# A minibinder interface on dynein axonemal light chain 1

Dynein axonemal light chain 1 is a leucine-rich repeat protein of the outer dynein arms, the motors that help cilia and flagella beat. The site considered here is made mostly of loops and the strands next to them, where exposed aromatic side chains lie among small polar residues and an arginine. The binder is a helical miniprotein of 70 residues.

Target sequence: MAKATTITEAIKNWKEKTGQKALEVTLSFQTPPIQKMDNSLSILEKCEKLSLSTNLIEKIAGLSGLKHLKILALGRNQIKNLSGLENVSETLKELWISYNLIEKLKGVSVLKNLRVLYFAHNLELPKLEDLLFVGNPLYDSMEEAMWRIEASRRLPNLTKLDGDPIIREQM

Starting binder sequence: RRLSVADLAKLYVEDPDELAEIIDKNLRKKGISNNQEIHRIFFQVAKGLKEGKSTFKELGLSKYFKAIEV

This is the structural model for those sequences.
């Protein structure tokens, strides 16, 4: 069995491919996939946009050295919760984390400055027929609306959720 | 437009996120929606491309579709 690609190996592969582009770093779709994030990411001191999408990451970690991180893409991984984002809470503006295994928004509110969130395809809601609600075929639409309200409450600066703007009364 | 295996191999080197998105869309269009199954297919395809496989059958894609379209 081939072992997973480490963060150090992925960074080496990326630099050999693209050269000196330090503000945007793409470590997505590694073969074999990355399974663990760790503090080896800290070498990316100037990085403002980091993609680790399309890997097999289960746990967010290793971000403490990314002092300028504004955009983090973790789509299509196996992440189960939002712990591990605390060290980038001051700078992070966008989080792309669709197609993971996250069941709850617990911990998302630490990202006070977040403006854009892509979170679709994480939560599996009970099918309407499992709940047997008479005459209400719109239950799934109501659950999505509830999630948008909850995300909006927890992220006061959020302006876009899953591609659709969040409109708030200002002043 | 239909993509050849050579097109997929070029895309994996030049823009792997685009390759993942294209494969994802084509699999979901065929009714495959389980994230873990789709992830397994991604890495099977990437491994085959890296090994120089040249057909959809060798990549394990022929059982899902005959062509990949953008």
């Amino acid at each position: 069995m081939a072992k997973a690609t480490t963060i150090t190996e992925a960074i080496k592969n990326w630099k050999e491919k693209t050269g000196q582009k330090a503000l945007e770093v793409t470590l997505s779709f590694q073969t074999p996939p990355i399974q663990k994030m760790d503090n080896s990411l800290s070498i990316l001191e100037k990085c403002e946009k980091l993609s680790l999408s399309t890997n097999l990451i289960e746990k967010i970690a290793g971000l403490s050295g990314l002092k300028h991180l504004k955009i983090l893409a973790l789509g299509r991984n196996q992440i189960k919760n939002l712990s591990g984002l605390e060290n980038v809470s001051e700078t992070l503006k966008e989080l792309w984390i669709s197609y993971n295994l996250i069941e709850k928004l617990k911990g998302v509110s630490v990202l006070k400055n977040l403006r854009v969130l892509y979170f679709a395809h994480n939560l599996e809601l009970p099918k309407l027929e499992d709940l047997l609600f008479v005459g209400n075929p719109l239950y799934d639409s109501m659950e999505e609306a509830m999630w948008r309200i909850e995300a909006s409450r927890r992220l006061p600066n959020l302006t876009k959720l899953d591609g659709d703007p969040i409109i708030r009364e200002q002043m | 437009r239909r993509l050849s295996v050579a097109d997929l191999a070029k895309l994996y080197v030049e823009d792997p996120d685009e390759l993942a998105e294209i494969i994802d869309k084509n699999l979901r269009k065929k009714g495959i929606s389980n994230n873990q199954e789709i992830h397994r297919i991604f890495f099977q395809v990437a491994k085959g491309l890296k090994e120089g496989k040249s057909t959809f059958k060798e990549l394990g894609l022929s059982k899902y579709f005959k062509a990949i379209e953008v």

All structures and binding outcomes described here are computed, and none has been measured. Each step makes one or more substitutions in the running best, which at first is the starting design, and is compared with it.

In the starting model, the binder gathers around the target's Phe29, using Tyr12 from helix 1, Pro16, Leu19 and Ala20 from helix 2, and Phe42, Phe43 and Ala46 from helix 3. On one flank, the binder's Tyr12 and Lys50 reach the target's Thr31. On the other, the binder's Asp24, Arg28 and His39 face a patch formed by the target's Arg76, Asn77 and Tyr99.

## The cluster around target Phe29 and its rim

Step 1 changes two residues on binder helix 2, aspartate 17 to asparagine and arginine 28 to tryptophan. Asp17 forms a hydrogen bond with the target's Ser28, and Arg28 lies against the target's Tyr99. The variant is predicted to bind worse than the starting design. The model cannot place it reliably, so its contacts are unknown. Losing the charge at position 17 could weaken the hydrogen bond, or the bulky tryptophan could fit poorly, but the two effects cannot be separated.

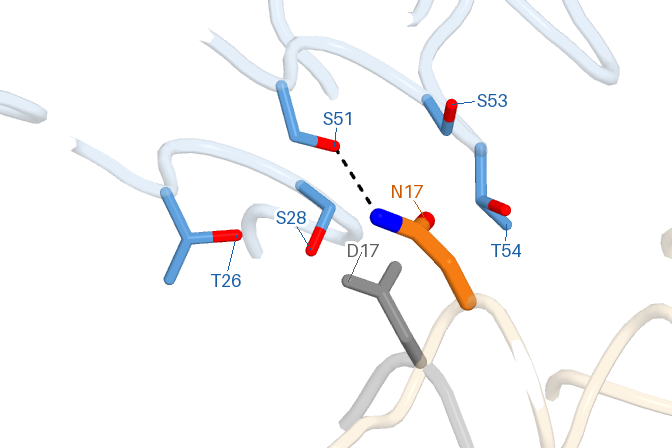
Aspartate 17 to asparagine, with the old side chain in gray, the new one in orange, and target residues including Ser28, Ser51 and Ser53 in blue. Here and below, any dashes link polar atoms that lie close in one sampled model; only those that persist from model to model count as bonds in the text.

Step 2 takes phenylalanine 43 to leucine on binder helix 3. The ring has a broad footprint on the target, covering Phe29, Pro33, Thr54, Asn55 and Leu56. Computed binding goes down, and no dependable structure of the complex emerges. Leucine is still hydrophobic, but it is probably too small to span these target loops as the flat ring does.

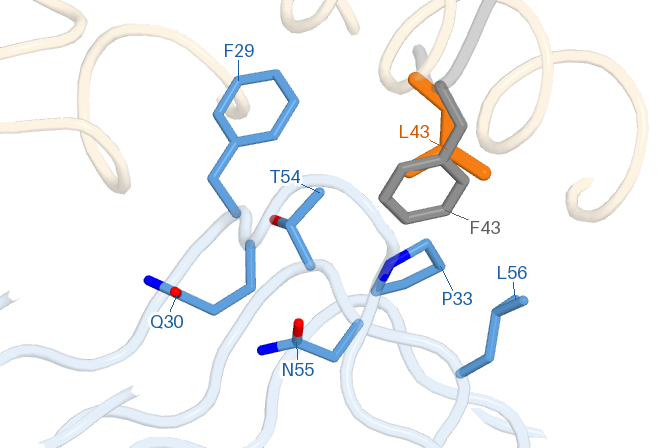
Phenylalanine 43 to leucine, beside the target's Phe29, Pro33, Thr54, Asn55 and Leu56.

Next door, step 3 changes phenylalanine 42 to tryptophan. This binder residue rests against the target's Phe29, Thr54 and Arg76. The variant scores below the starting design. Its position on the target is uncertain, but a reasonable inference is that the larger indole ring needs more room than this spot offers.

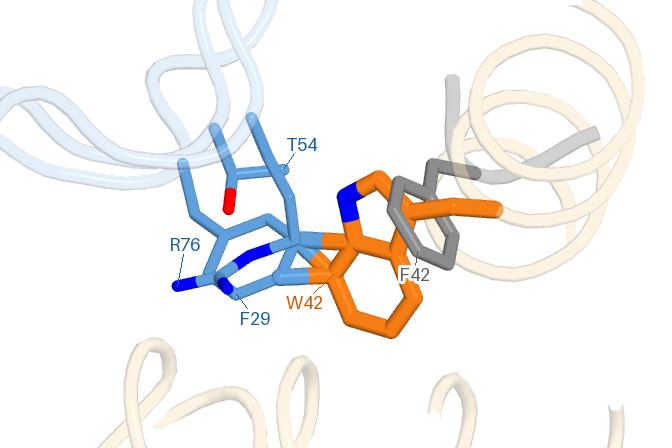
Phenylalanine 42 to tryptophan, with the target's Phe29, Thr54 and Arg76.

Step 4 substitutes alanine 20 to leucine on binder helix 2, where the alanine's methyl group touches the target's Phe29 and Thr54. By the model, this design is far less likely to bind, and it has no clear docking arrangement. An alanine within an interface often marks a place where the two backbones come close, so the added carbons probably hold the helix away from the target.

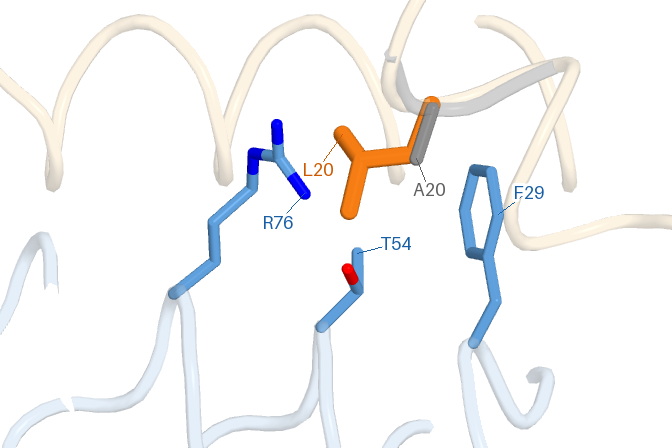
Alanine 20 to leucine, overlaid on the earlier design's pose, near the target's Phe29, Thr54 and Arg76.

In step 5, the substitution is glutamate 21 to isoleucine, at a helix 2 position that only grazes the target's Arg76. Computed binding is about the same, and the starting design remains the running best. Isoleucine makes equally little contact with Arg76, which suggests that this position is too peripheral for a hydrophobic side chain to gain anything.

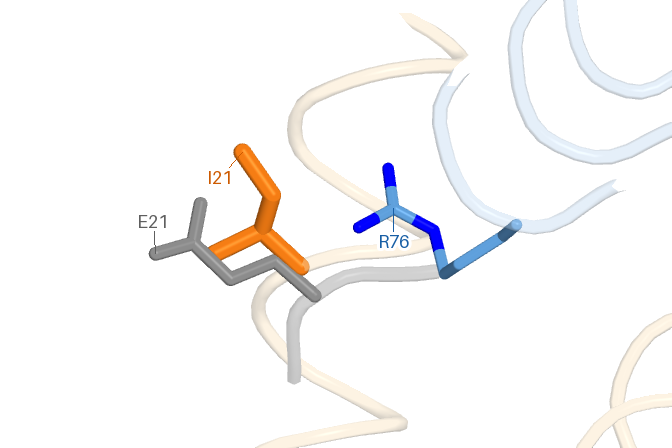
Glutamate 21 to isoleucine, next to the target's Arg76.

Step 6 combines tyrosine 12 to histidine with phenylalanine 43 to methionine. The binder's Tyr12 leans on the target's Phe29 and hydrogen bonds to its backbone and to Thr31, while Phe43 reaches from the target's Phe29 and Pro33 across to Thr54, Asn55 and Leu56. The pair is predicted to bind worse, with no trustworthy picture of the new contacts. Histidine has a shorter reach than tyrosine, and methionine lacks a flat aromatic face, so either or both could be responsible.

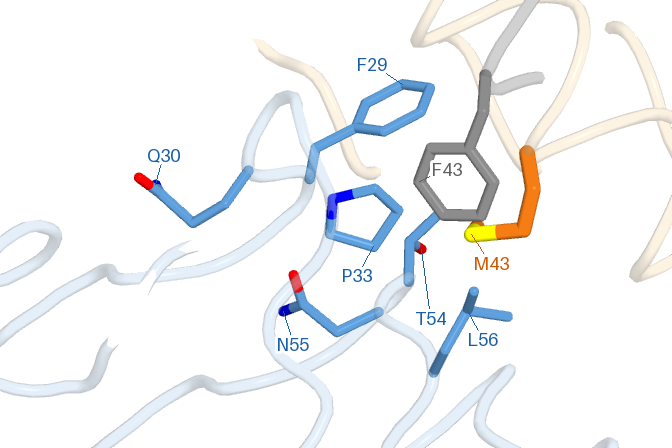
Phenylalanine 43 to methionine, among the target's Phe29, Pro33, Thr54, Asn55 and Leu56.

Step 7 pairs tyrosine 12 to serine with alanine 46 to glutamine. Both original residues contact the target's Phe29 and Thr31, the tyrosine from helix 1 and the alanine from helix 3. This variant scores below the starting design, and the model does not settle on a binding mode. Serine may leave a gap where the ring was, and glutamine may crowd a tight space, though this step isolates neither.

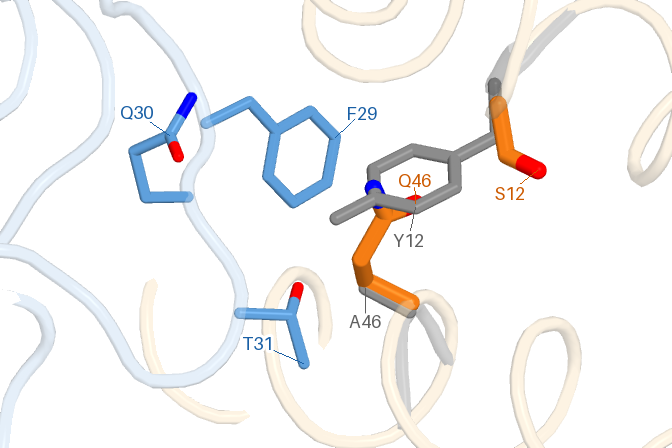
Tyrosine 12 to serine and alanine 46 to glutamine, superimposed on the earlier design's pose, with the target's Phe29, Gln30 and Thr31.

## The flanks at target Arg76 and Thr31

Step 8 changes aspartate 24 to glutamine on binder helix 2. The aspartate forms a salt bridge with the target's Arg76. Computed binding goes up, and the design with Gln24 becomes the running best. The glutamine lies against both Arg76 and Tyr99 of the target. Elsewhere, the binder's Asp17 gains a hydrogen bond to the target's Ser51, and the binder's His39 now touches the target's Leu56. The longer, neutral side chain may let the binder seat more closely, which could outweigh a salt bridge that has to compete with water.

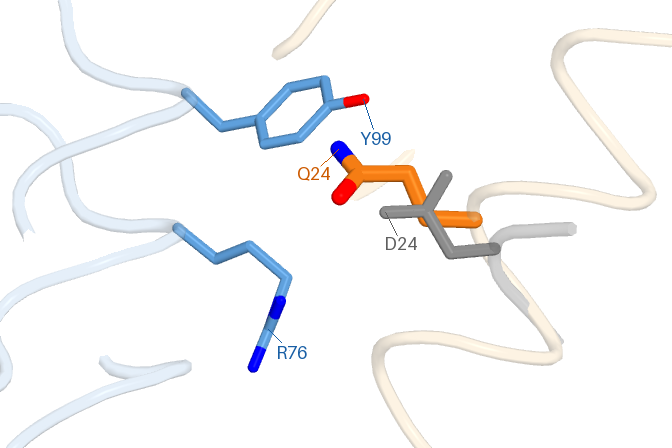
Aspartate 24 to glutamine, with the target's Arg76 and Tyr99.

Step 9 makes a single substitution on helix 1, tyrosine 12 to glutamine. The tyrosine supplies ring contact with the target's Phe29 and hydrogen bonds to the Phe29 backbone and Thr31. The variant is predicted to bind far worse than the running best. Gln12 only brushes the target's Lys17 and Thr31. Although an amide can form hydrogen bonds, it apparently lacks the reach and rigid surface needed to engage this loop.

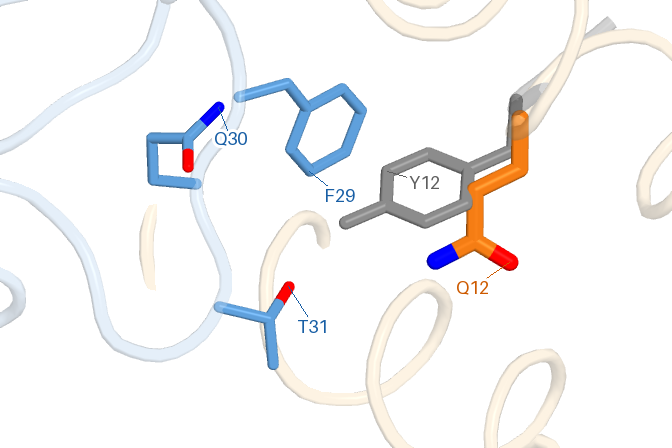
Tyrosine 12 to glutamine, facing the target's Phe29, Gln30 and Thr31.

Step 10 changes phenylalanine 42 to glutamate, replacing the helix 3 ring that touches the target's Phe29, Thr54 and Arg76. The model finds this design less likely to bind. Glu42 keeps only the contact with Phe29 and forms no salt bridge with Arg76. The binder's Ala20 also loses a contact it had with Arg76, while its Lys47 picks one up with the target's Thr31. The likely cost is that of placing an unpaired charge in a largely hydrophobic cluster.

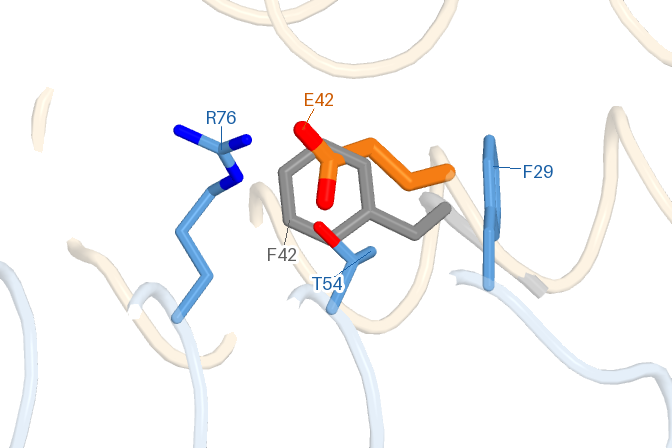
Phenylalanine 42 to glutamate, near the target's Phe29, Thr54 and Arg76.

Step 11 takes tyrosine 12 to methionine, again replacing the binder residue that both lies on the target's Phe29 and hydrogen bonds to its loop. Computed binding goes down sharply. Met12 still touches Phe29, but the hydrogen bonds are gone. Together with step 9, this suggests that neither a flexible polar side chain nor a hydrophobic one is enough, and that the position benefits from a ring and a hydroxyl together.

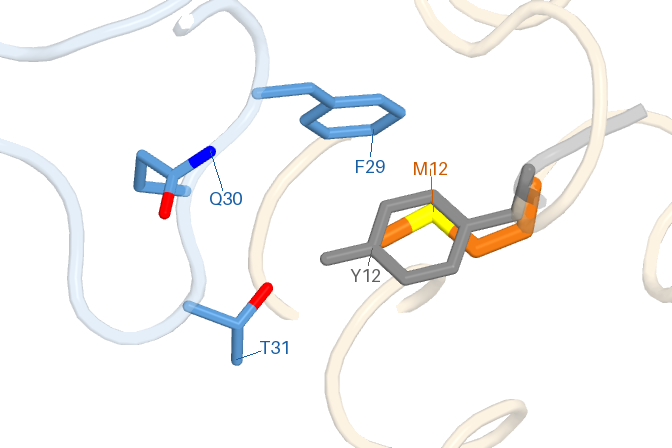
Tyrosine 12 to methionine, with the target's Phe29, Gln30 and Thr31.

In step 12, the substitution is phenylalanine 42 to leucine, at the helix 3 position that meets the target's Phe29, Thr54 and Arg76. The variant scores above the running best and replaces it, carrying Gln24 and Leu42 forward. Leucine touches only Phe29. The binder's Ala20 also loses contact with the target's Arg76, as does its His39 with the target's Leu56, so the contacts do not explain the gain. Given the results with tryptophan and glutamate, a compact, uncharged side chain may simply fit this space most easily.

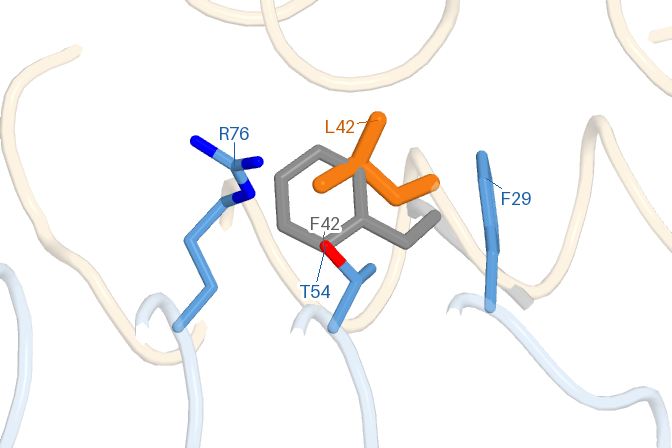
Phenylalanine 42 to leucine, beside the target's Phe29, Thr54 and Arg76.

## Along binder helices 2 and 3

Step 13 reverses a charge on helix 2, glutamate 21 to lysine. In the current running best, Glu21 is modelled in a salt bridge with the target's Arg76. Predicted binding is essentially unchanged, and the substitution is not kept. Lys21 has only marginal contact with Arg76, while the binder's His39 regains the target's Leu56. Since acidic, hydrophobic and basic residues fare alike here, the salt bridge probably contributes little.

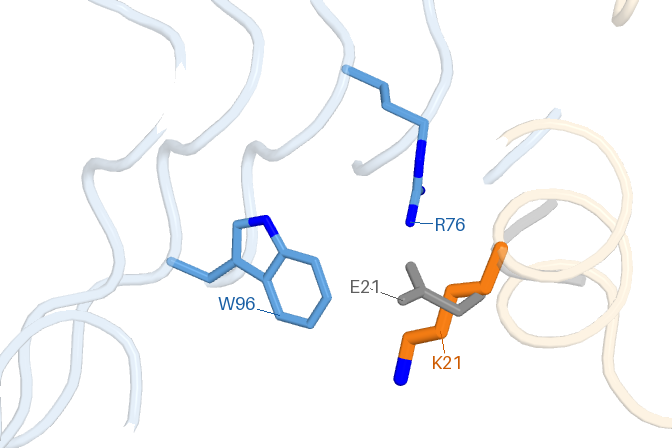
Glutamate 21 to lysine, with the target's Arg76 and Trp96.

Step 14 changes lysine 47 to threonine on helix 3, where the lysine just reaches the target's Thr31. The variant scores about level with the running best, which stays as it is. Thr47 likewise skims Thr31, and the binder's Lys50 no longer rests against that residue. Position 47 seems to lie at the edge of the interface, where neither side chain adds much.

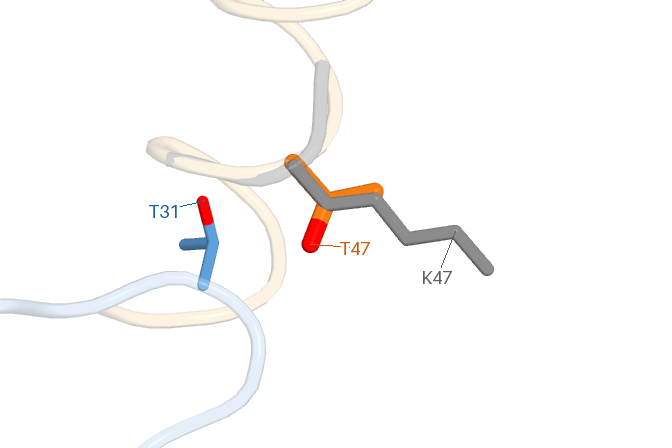
Lysine 47 to threonine, next to the target's Thr31.

Step 15 substitutes alanine 46 to phenylalanine. In the running best, this helix 3 alanine sits against the target's Phe29. The design is predicted to bind much worse, and the model gives no reliable placement for it. Two aromatic rings can interact favorably when there is space, but here the helix probably passes too close to Phe29 to admit another ring.

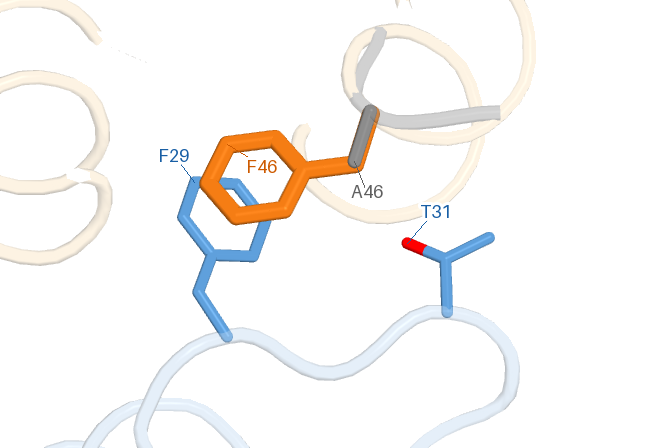
Alanine 46 to phenylalanine, overlaid on the earlier design's pose, with the target's Phe29 and Thr31.

Step 16 changes two neighbors on helix 2, leucine 19 to glutamate and alanine 20 to leucine. Both original residues touch the target's Phe29, and Ala20 also meets the target's Thr54. Computed binding falls steeply, leaving the bound arrangement undetermined. Leucine at position 20 caused a large predicted loss by itself in step 4 and could account for this one. A charge beside Phe29 is plausibly unfavorable too, but Glu19 is not tested alone.

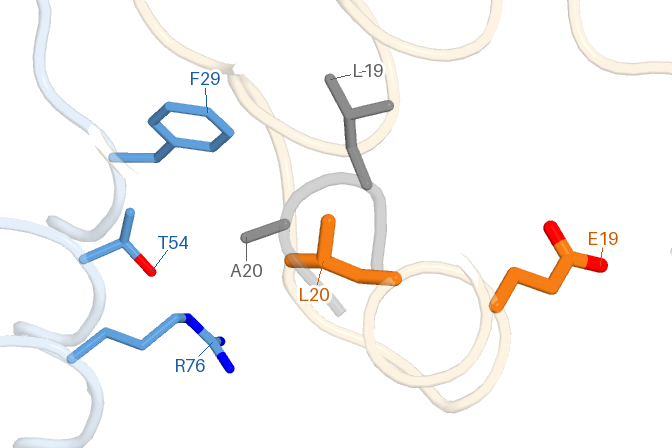
Leucine 19 to glutamate and alanine 20 to leucine, superimposed on the earlier design's pose, near the target's Phe29, Thr54 and Arg76.

Step 17 combines histidine 39 to leucine with alanine 46 to glycine, both on helix 3. His39 hydrogen bonds to the backbone of the target's Arg76 and lies against Arg76 and Asn77, while Ala46 touches the target's Phe29. By the model, the variant is more likely to bind, and it becomes the running best. Leu39 gives up the hydrogen bond but keeps contact with Arg76 and Asn77 and adds the target's Thr54, which the binder's Leu42 now reaches as well. Gly46 makes only faint contact with the target's Phe29 and Thr31. Closer hydrophobic packing around Thr54 may be the benefit, or removing the methyl group may let the helix settle, so the credit belongs to the pair.

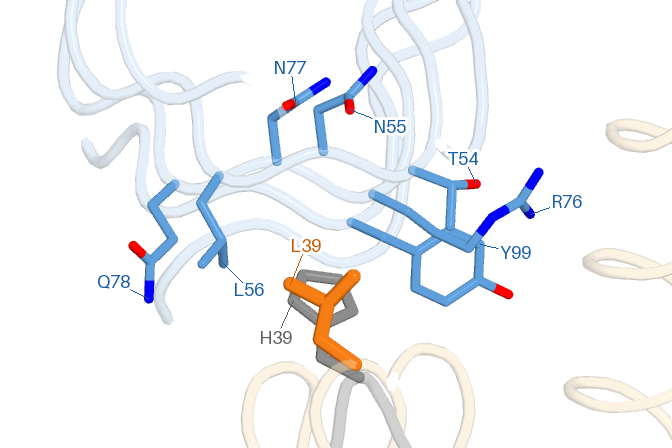
Histidine 39 to leucine, among target residues including Thr54, Leu56, Arg76 and Asn77.

## The interface as a whole

The best design overall is that of step 17, and it is predicted to bind far better than the start. It carries aspartate 24 to glutamine, histidine 39 to leucine, phenylalanine 42 to leucine and alanine 46 to glycine.

Final binder sequence: RRLSVADLAKLYVEDPDELAEIIQKNLRKKGISNNQEILRILFQVGKGLKEGKSTFKELGLSKYFKAIEV

The model places this binder with confidence. Two unchanged residues also take part at the margins. The backbone of the binder's Val13 hydrogen bonds to the target's Lys17. The binder's Asn35 lies against the target's Tyr99 and hydrogen bonds to the target backbone at Asn100 and His121.

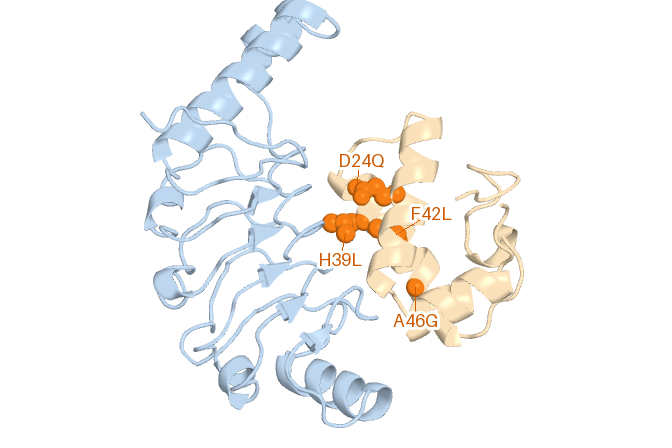
The final complex, with the target in pale blue, the binder in pale orange, and side chains that differ from the start as orange spheres.

The predictions favor a binder that encloses the target's Phe29 with closely sized side chains. Binder position 12 does best with tyrosine, which offers both ring contact and hydrogen bonds, and position 43 with a phenylalanine broad enough to span neighboring loops. Position 42 prefers a medium hydrophobic residue such as leucine. Positions 20 and 46 need to stay small, with alanine at 20 and alanine or glycine at 46, while Pro16 and Leu19 complete the modelled enclosure.

Toward the target's Arg76, the predictions favor neutral side chains that lie along the surface: glutamine at binder position 24 and, at least in company with Gly46, leucine at 39. The binder's Asp17 and Lys50 supply hydrogen bonds at the rim, though neither is tested alone, and positions 21 and 47 tolerate the substitutions tried. The changes to avoid are added bulk at 20 or 46, tryptophan or a negative charge at 42, and loss of the tyrosine at 12 or the phenylalanine at 43.